How does a protein grip a mostly helical surface where hydrocarbon side chains lie among acids, amides and arginines? Covering the hydrocarbon releases water, but any polar group buried along with it needs a new partner. That is the problem posed by this site on a group 1 truncated hemoglobin from Alteromonadales, and our binder is a nanobody. All the structures and binding effects here are computed predictions, not laboratory measurements.

The target sequence: MQWPALIVLVILLTACSTSTSSSSLYEQIGGSAGTEKLVDAFIQQIGNDELILPYFTDTNVRHFRQGFINHLCDTLDGPCRYEGDNMVQIHTGMRISEADFNRVVDLLINAMNEVGIPQRVQNQILARLTPLRGDIIYL

The starting nanobody: EVQLVESGGGQVETGGSLRLSCQASGSNPNFDNMAWFRQRPGKEREFVATIASSGGSTTYGSSVKGRFTISRDNAKSTVYLQMNSLKPEDTAVYYCYAFSYDRNSWGQGTQVTVSS

Predicted complex (target, then binder):
């Protein structure tokens, strides 16, 4: 009687241990491959946008791509650490308005829709990125 | 290594038309996005139009919408700007710009002068 109960508890504990490992947001968007797809979709959104493309025309796109992939990986609890310039250092002198920032957020949302990220996951991603607003606008 | 070369610039009267071309050459000359920018005398460089390769999506700057048409021929790696109903305010150096997820490039520019 006690042996079957102890075996069931051990099985339940191991099942909980293996099944309760929560996926990071990074894993939920498809890890490395999913992050690359999102960033590539975002870059294409920028390339098609009247307001935001002018900010990127003198940017090294390859460097931007790699930096943003690493930044998202870190921000979404992936295995990366972003060690590039902070948002203030990057955006100082760009004079990004609130309207420009809101437009960039719209482009990111369009990219997330394009690559099929579910709305609930999108909202969590945006919540992680929203605190950066003050480090970007009016610099 | 890719080069962008603009052509078709020149002088035209107010109300006239010009067609600009920009051909990409070299290794990997097909970009996801191709665009036109211009720099008017004493102004910052400004957006004119962009076109994507996938889906044929186009976007225009507010000052040229309805008068200018961007198009591309991917077989020739060429983007076009049809400029109609030209105004003196359209006088500028026009730059071709090409953009993909992994690279970008500028042309050298072509002068457009619209006389009164």
């Amino acid at each position: 009687m006690q042996w079957p109960a102890l075996i069931v508890l051990v099985i339940l504990l191991t099942a909980c241990s293996t099944s309760t490992s929560s996926s990071s947001l990074y894993e939920q968007i498809g890890g490395s491959a999913g992050t690359e797809k999102l960033v590539d979709a975002f870059i294409q959104q920028i390339g098609n946008d009247e307001l935001i493309l002018p900010y990127f025309t003198d940017t090294n796109v390859r460097h931007f791509r790699q930096g943003f992939i690493n930044h998202l990986c870190d921000t979404l609890d992936g295995p990366c650490r972003y060690e590039g310039d902070n948002m203030v250092q990057i955006h100082t002198g760009m004079r990004i308005s609130e309207a420009d920032f809101n437009r960039v957020v719209d482009l990111l949302i369009n990219a997330m829709n394009e690559v099929g990220i579910p709305q609930r996951v999108q909202n969590q991603i945006l919540a992680r990125l929203t605190p950066l607003r003050g480090d970007i606008i009016y610099l | 290594e890719v080069q962008l070369v603009e052509s078709g610039g020149g002088q035209v009267e107010t109300g006239g038309s010009l067609r600009l071309s920009c051909q990409a050459s070299g290794s990997n000359p097909n970009f996801d996005n191709m665009a036109w920018f211009r720099q008017r005398p004493g102004k910052e460089r400004e957006f004119v139009a962009t076109i994507a390769s996938s889906g044929g999506s186009t976007t225009y700057g507010s000052s040229v919408k309805g008068r200018f048409t961007i198009s591309r021929d991917n077989a020739k790696s060429t983007v076009y700007l049809q400029m109609n109903s030209l105004k003196p305010e359209d006088t500028a150096v026009y730059y071709c710009y090409a953009f993909s997820y992994d690279r970008n490039s500028w042309g050298q520019g072509t002068q457009v002068t619209v006389s009164s």

Residues are numbered sequentially along each chain, without an antibody numbering scheme. The nanobody's CDR2 loop lies against the target's Gly47 and Asn48, its CDR3 reaches from Asp40 and Ile43 across to Val61, and its framework aromatics cover Leu53, Pro54 and Thr57. Each round alters the incumbent, the best design so far. Changed residues are always the binder's, and the residues they contact are the target's.

What happens if we change Asp32 to Leu in CDR1 and Ile51 to Gln in CDR2? The aspartate only grazes the target's Gln44, and the isoleucine has no steady contact. Predicted affinity decreases, so the starting design stays. Leu32 finds no lasting partner, and Gln51 merely brushes Asn48. Position 51 usually faces a nanobody's core, so a polar group there may unsettle the loop.

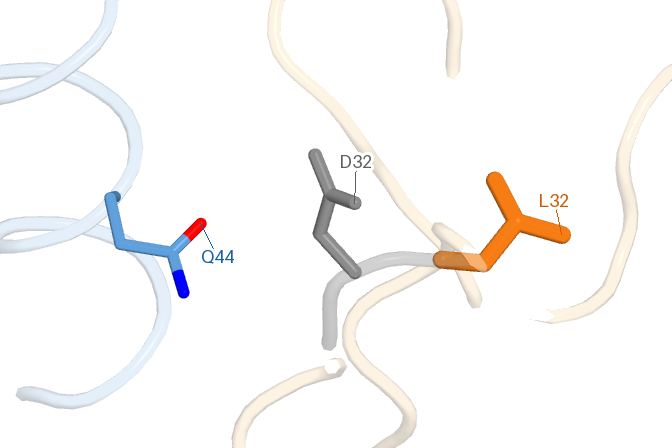
Asp32 to Leu near the target's Gln44, with the old side chain gray, the new one orange and target residues blue. These views use one predicted model apiece and draw its polar contacts as dashes; only those that persist from model to model count as bonds in the text.

How about Ser57 to Arg in CDR2 with Phe99 to Tyr in CDR3? The serine brushes the target's Asn48, while the phenylalanine rests on Ile43, Gly47 and Val61. The result is a large predicted loss, and the model cannot place the binder reliably. A hydroxyl may be costly in that nonpolar patch, though the bulky arginine could equally be responsible.

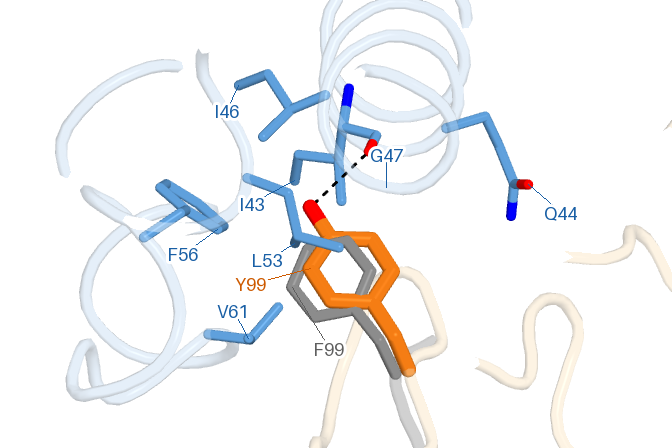
Phe99 to Tyr among target residues including Ile43, Gly47 and Val61.

Suppose we change Asp32 to Ser and Tyr101 to Pro? The aspartate skims the target's Gln44, and the tyrosine, in CDR3, lies against Asp40 and Arg65. This pair is predicted to bind better and becomes the incumbent. Ser32 settles against Gln44, and Pro101 meets Asp40 and Ile43, while the binder's Tyr97 gains Leu53 and its Phe99 gains Ile46. Proline may stiffen the loop in a shape that fits, but the credit belongs to the pair.

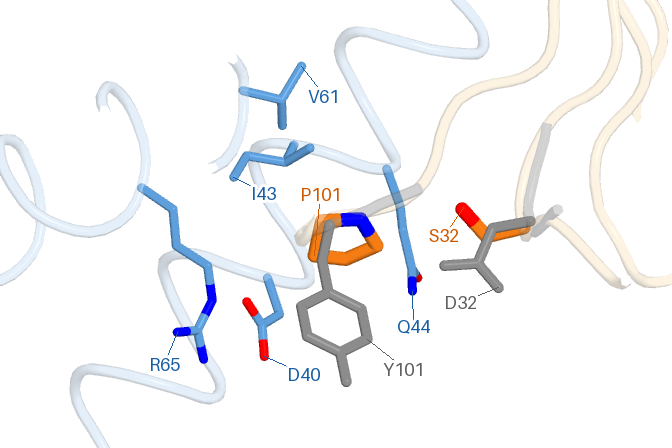
Tyr101 to Pro and Asp32 to Ser, with the target's Asp40, Ile43, Gln44 and Arg65.

What do Thr50 to Pro and Ser57 to Leu do to CDR2? Thr50 hydrogen-bonds to the backbone of the target's Gly47 and leans on Asn48, to which Ser57 now also bonds. The modelled interaction gets much weaker, with no dependable binding arrangement. Neither new side chain can hydrogen-bond, and proline probably distorts the strand it sits in as well.

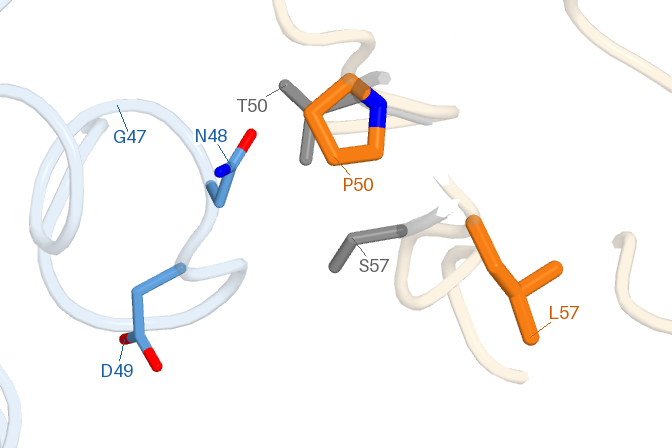
Thr50 to Pro and Ser57 to Leu beside the target's Gly47, Asn48 and Asp49.

And if we take Ala52 to Asn and Ser57 to Ile? Both sit by the target's Asn48, the alanine barely in reach and the serine hydrogen-bonded to it. Predicted affinity is essentially unchanged, and the incumbent stays. Both new side chains only brush Asn48. The serine's bond seems dispensable, perhaps because water replaces it easily.

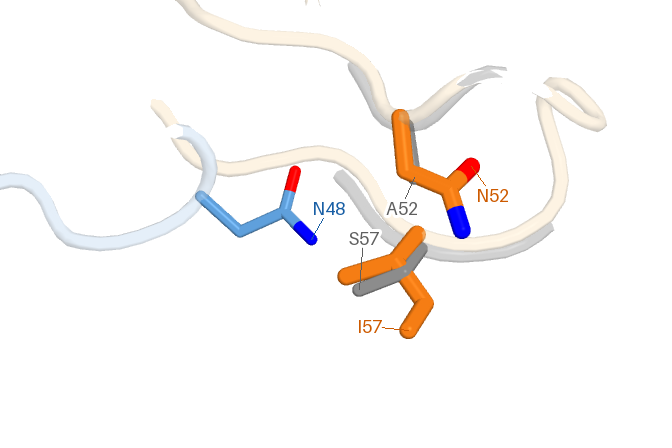
Ser57 to Ile and Ala52 to Asn next to the target's Asn48.

What follows from Ile51 to Thr together with Tyr97 to Thr? Ile51 hardly reaches the target's Asn48, while Tyr97, at the base of CDR3, covers Leu53 and Thr57. The design is predicted to bind far worse, and no reliable complex emerges. Threonine is probably too short to stand in for the ring, although the change at 51 may also weaken the loop's support.

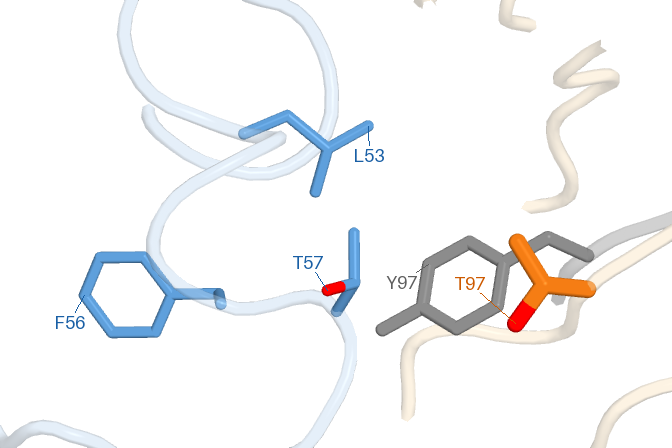
Tyr97 to Thr facing the target's Leu53, Phe56 and Thr57.

Where do Thr59 to Asn in CDR2 and Ser100 to Arg in CDR3 take us? The binder's Thr59 bonds to the backbone of the target's Asn48 and touches Glu50, while Ser100 skims Ile43 and Val61. The changes are expected to hurt. Asn59 keeps the backbone bond but loses Glu50, and Arg100 makes no firmer contact than serine did. The binder's Arg103 also ends up near the target's Arg62, so repulsion may add to the cost.

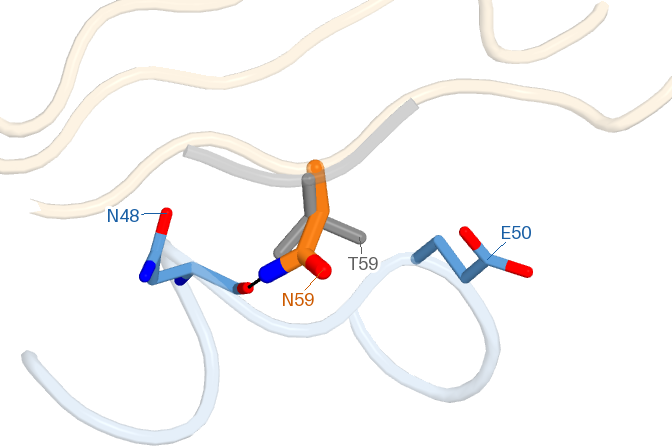
Thr59 to Asn with the target's Asn48 and Glu50.

What if we introduce aromatic rings, Asn33 to Phe in CDR1 and Ile51 to Phe? Asn33 rests on the target's Gly47, and Ile51 just reaches Asn48. Predicted affinity goes down. Phe33 spreads over Gln44, Gly47 and Asn48, Phe51 has no steady contact, and the binder's Asn104 gains a bond to the backbone of Val61. However, the binder's Thr50 loses its hold on Gly47 and Asn48, and its Tyr97 leaves Leu53. The added bulk seems to displace contacts worth more than it supplies.

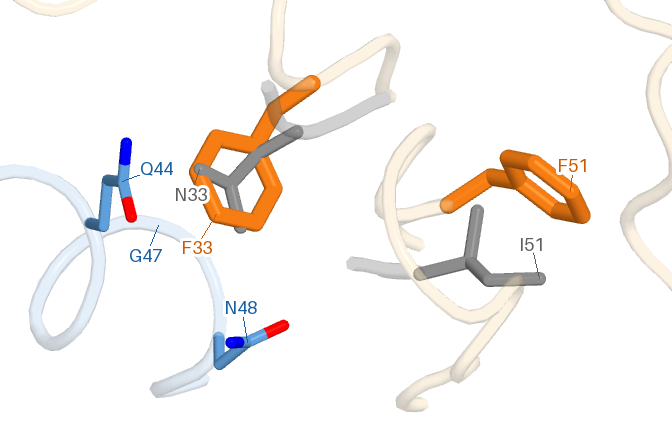
Asn33 to Phe and Ile51 to Phe near the target's Gln44, Gly47 and Asn48.

What comes of exchanging rings for chains, Tyr97 to Arg and Phe99 to Leu? Tyr97 covers the target's Leu53 and Thr57, and Phe99 sits on Ile43, Ile46, Gly47 and Val61. The predicted loss is large, and the binder has no trustworthy placement. Leucine at least stays nonpolar, whereas arginine brings a charge to an uncharged patch, making it the likelier cause.

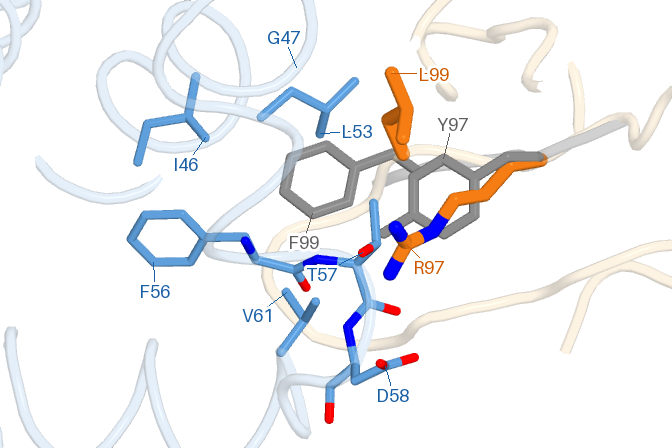
Phe99 to Leu and Tyr97 to Arg, laid onto the earlier design's pose, with the target's Leu53, Phe56, Thr57 and Val61.

How does Ala52 to Asn fare alongside Asn104 to Gln in CDR3? Ala52 grazes the target's Asn48, while Asn104 bonds to the backbone of the target's Thr59 and rests on Val61. The modelled interaction gets stronger, and both changes are carried forward. Gln104 keeps those contacts and adds bonds to the backbone of Phe56 and Val61, though the binder's Trp106 loses its bond to Thr57. Asn52 still only grazes Asn48, so the likelier explanation is that glutamine's extra methylene brings its amide within reach of more backbone.

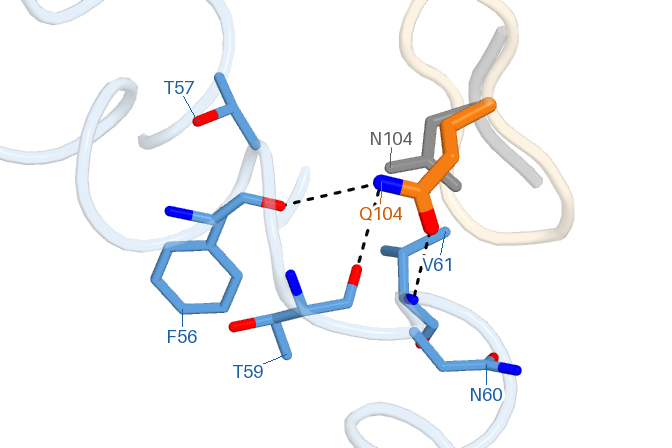
Asn104 to Gln beside the target's Phe56, Thr59 and Val61.

What would you expect from Thr50 to Asn and Pro101 to Val? Thr50 holds the target's Gly47 backbone and leans on Asn48, and Pro101 now touches Asp40, Ile43 and Gln44. Predicted affinity decreases sharply. Yet Val101 touches the same residues, Asn50 bonds to both Gly47 and Asn48, and the binder's Ser32 and Asn33 gain hydrogen bonds. Against that, its Ser57 and Thr59 lose their bonds to Asn48, and Thr59 leaves Glu50. The contacts do not explain so large a drop; the loss of proline's rigidity may contribute.

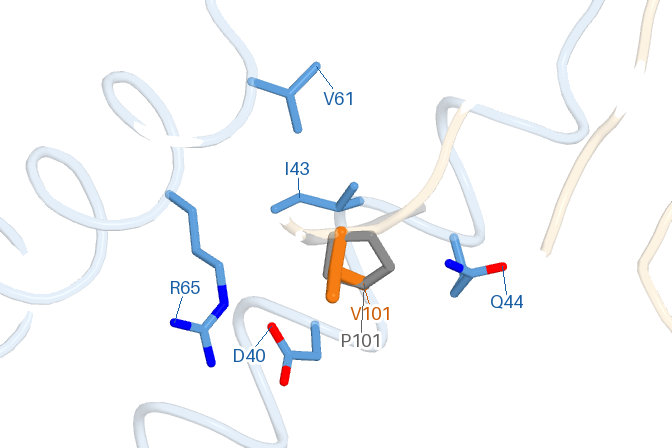
Pro101 to Val with the target's Asp40, Ile43 and Gln44.

What about Ser32 to Ala and Asn33 to Arg, neighbors in CDR1? In this incumbent Ser32 has no steady contact, while Asn33 lies on the target's Gly47 and bonds to its backbone. The pair is expected to hurt badly, and the model finds no convincing complex. Glycine lets a partner approach closely, and arginine may simply be too long for that space.

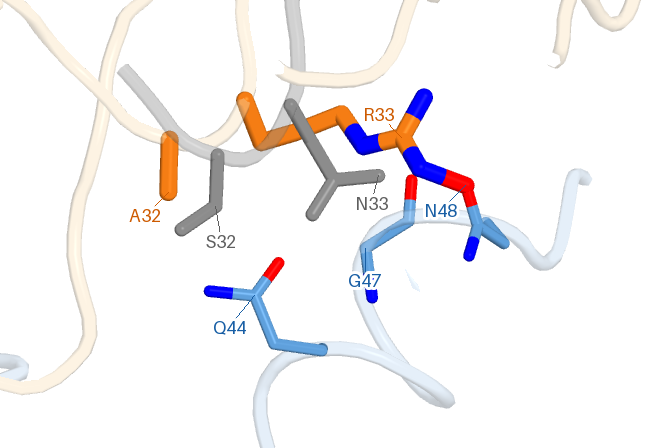
Asn33 to Arg and Ser32 to Ala near the target's Gln44, Gly47 and Asn48.

Does it matter if we return Ser32 to Asp and change Ser57 to Ile? Ser32 lacks a steady partner, and Ser57 bonds to the target's Asn48. The modelled interaction stays about level, so neither change is kept. Asp32 bonds to Gln44, Ile57 rests on Asn48, and the binder's Asn33 and Phe47 gain contacts, while its Thr59, Tyr97 and Phe99 each lose a little. These trades apparently cancel, and they hint that the earlier gain owed more to Pro101 than to Ser32.

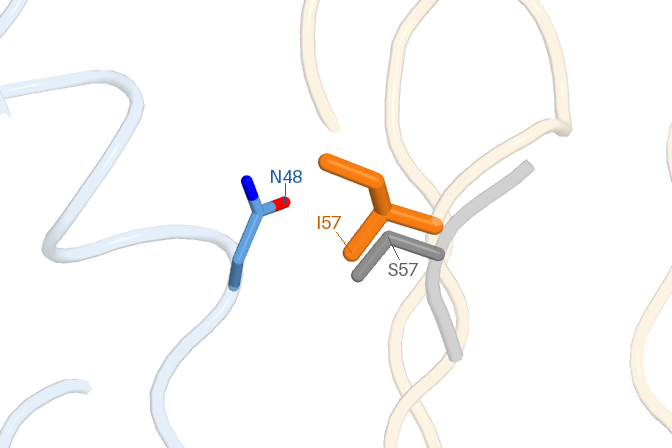
Ser57 to Ile against the target's Asn48.

How does CDR3 respond to Tyr97 to Lys and Pro101 to Asn? The tyrosine covers the target's Leu53 and Thr57, and the proline meets Asp40, Ile43 and Gln44. The modelled interaction weakens greatly, leaving the binding arrangement uncertain. Lysine replaces a flat ring with a flexible, charged chain, and asparagine frees the backbone that proline constrained. Either could account for the loss.

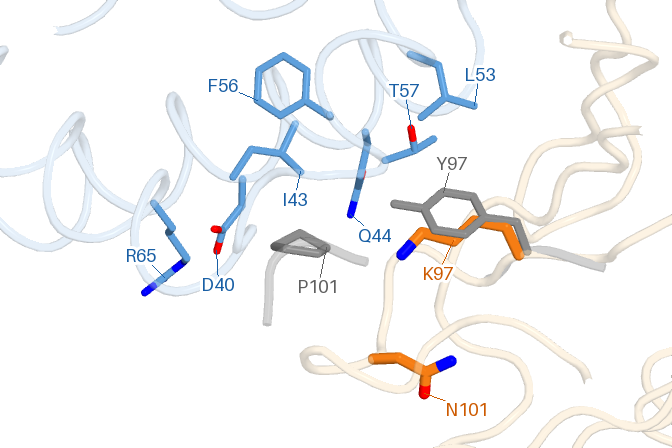
Pro101 to Asn and Tyr97 to Lys, laid onto the earlier design's pose, with the target's Asp40, Ile43, Leu53 and Thr57.

What is the effect of Asn33 to Leu and Ala35 to Met in CDR1? Asn33 bonds to the backbone of the target's Gly47, and Ala35 barely reaches Leu53. This design is predicted to bind much worse, and it cannot be positioned with confidence. Leucine is close to asparagine in size but cannot make its hydrogen bond, and methionine may crowd the space that alanine leaves.

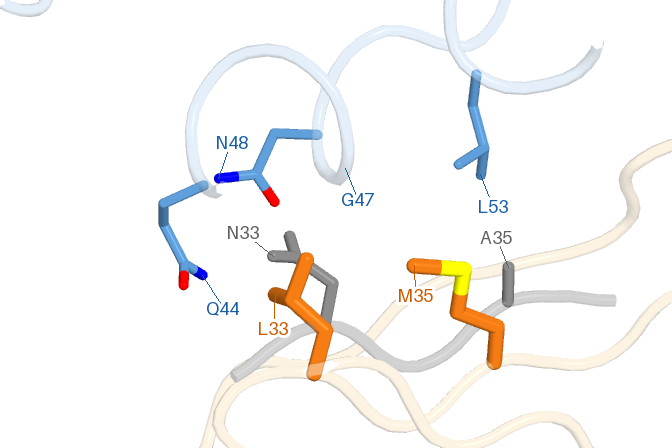
Asn33 to Leu and Ala35 to Met with the target's Gly47, Asn48 and Leu53.

What if Ser53 to Arg in CDR2 accompanies Phe99 to Leu? Ser53 has no steady contact, while Phe99 now spreads across the target's Ile43, Ile46, Gly47, Leu53, Phe56 and Val61. Predicted affinity increases, and this becomes the incumbent. Arg53 has no steady contact either, and Leu99 keeps only Ile43, Phe56 and Val61. The binder's Tyr97 also leaves Leu53, and its Pro101 leaves Ile43 and Gln44. Contacts do not explain the gain. Leucine may fit with less strain, or arginine may be drawn from a distance toward the target's acids.

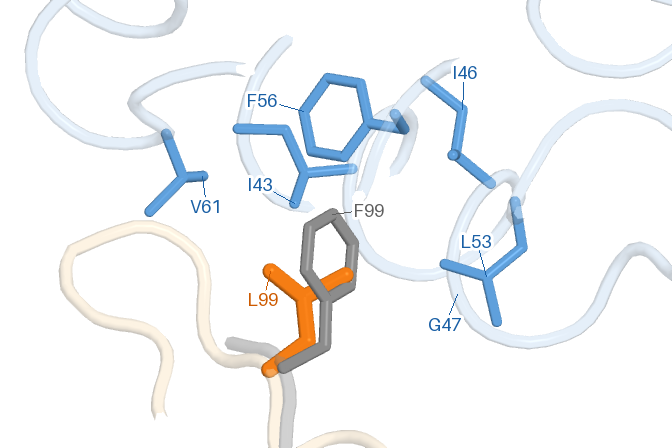
Phe99 to Leu among target residues including Ile43, Phe56 and Val61.

How do Gly56 to Ser and Ser57 to Ile play out in CDR2? The glycine has no steady contact, and the serine now only brushes the target's Asn48. There is no appreciable predicted gain or loss, and the incumbent stands. Ser56 stays clear of the target, while Ile57 lies against Asn48. This edge of the interface appears tolerant of modest changes.

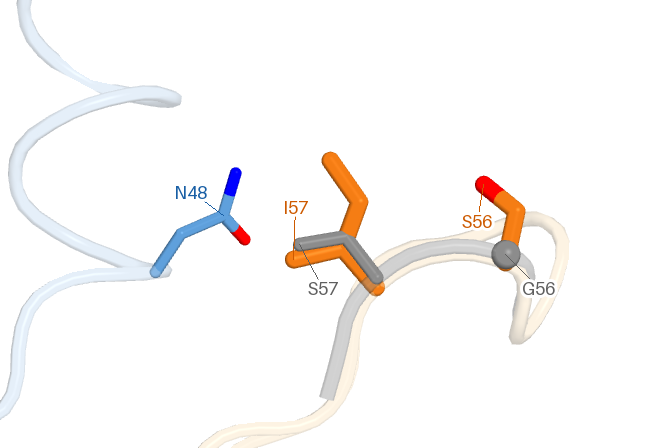
Ser57 to Ile and Gly56 to Ser near the target's Asn48.

And what of Tyr97 to Arg with Arg103 to His, both in CDR3? Tyr97 rests on the target's Thr57, and Arg103 skims Val61 and Arg62. Predicted affinity falls steeply, and no reliable complex is found. Histidine should, if anything, ease repulsion from Arg62, so suspicion falls on position 97. Every replacement of that tyrosine comes with a large predicted loss, though none is tested alone.

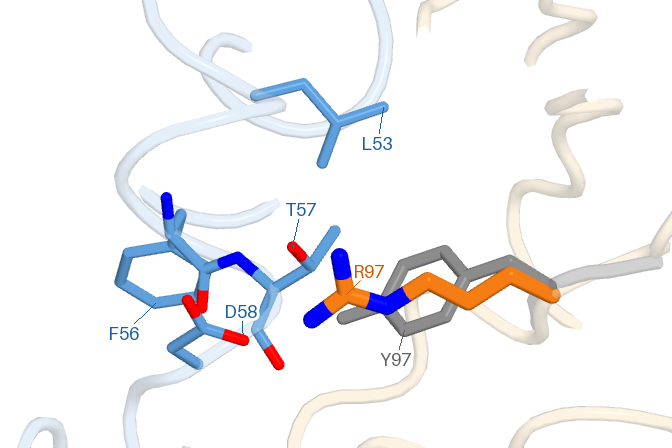
Tyr97 to Arg, laid onto the earlier design's pose, with the target's Leu53, Phe56, Thr57 and Asp58.

The best design overall therefore carries Asp32 to Ser, Ala52 to Asn, Ser53 to Arg, Phe99 to Leu, Tyr101 to Pro and Asn104 to Gln. It is predicted to bind far better than the starting nanobody, and its interface is modelled with confidence.

Its sequence: EVQLVESGGGQVETGGSLRLSCQASGSNPNFSNMAWFRQRPGKEREFVATINRSGGSTTYGSSVKGRFTISRDNAKSTVYLQMNSLKPEDTAVYYCYALSPDRQSWGQGTQVTVSS

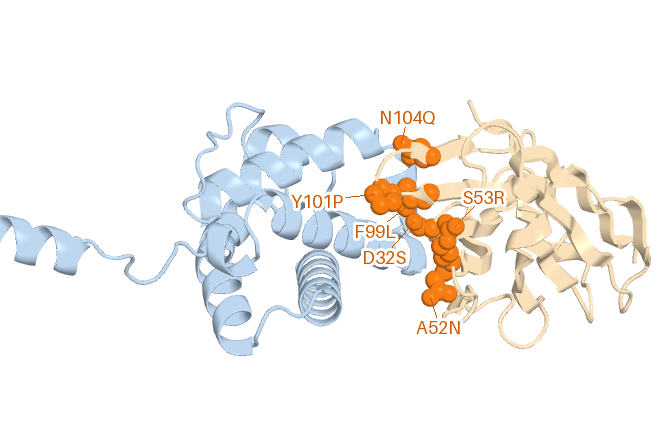
The whole final complex, with the target pale blue, the binder pale orange and the side chains that differ from the start as orange spheres.

So what does this target want from a binder? The predictions favor a nonpolar center: leucine or phenylalanine at 99 against the target's Ile43, Phe56 and Val61, and tyrosine at 97 over its Thr57. The binder's Phe37, Phe47 and Trp106 extend that cover across the target's Leu53, Pro54 and Thr57, and its Arg45 forms a salt bridge with the target's Asp58, although none of these framework residues is varied.

Around that center, the predictions favor neutral polar side chains that reach the target's backbone: the binder's Asn33 and Thr50 along the stretch from Gln44 to Asn48, its Thr59 at Asn48, and its Gln104 at the target's Thr59 and Val61. Proline suits binder position 101, beside the target's Asp40, while positions 32, 56 and 57 allow some latitude.

With the caution that every change is tested in a pair, the predictions argue against short or charged residues at binder position 97, bulky or nonpolar ones at 33, a hydroxyl at 99, extra positive charge near the target's Arg62, and replacing the binder's Thr50, Ile51 or Pro101. They favor a good fit over added contacts, since a design can touch more of this target and still be predicted to bind worse.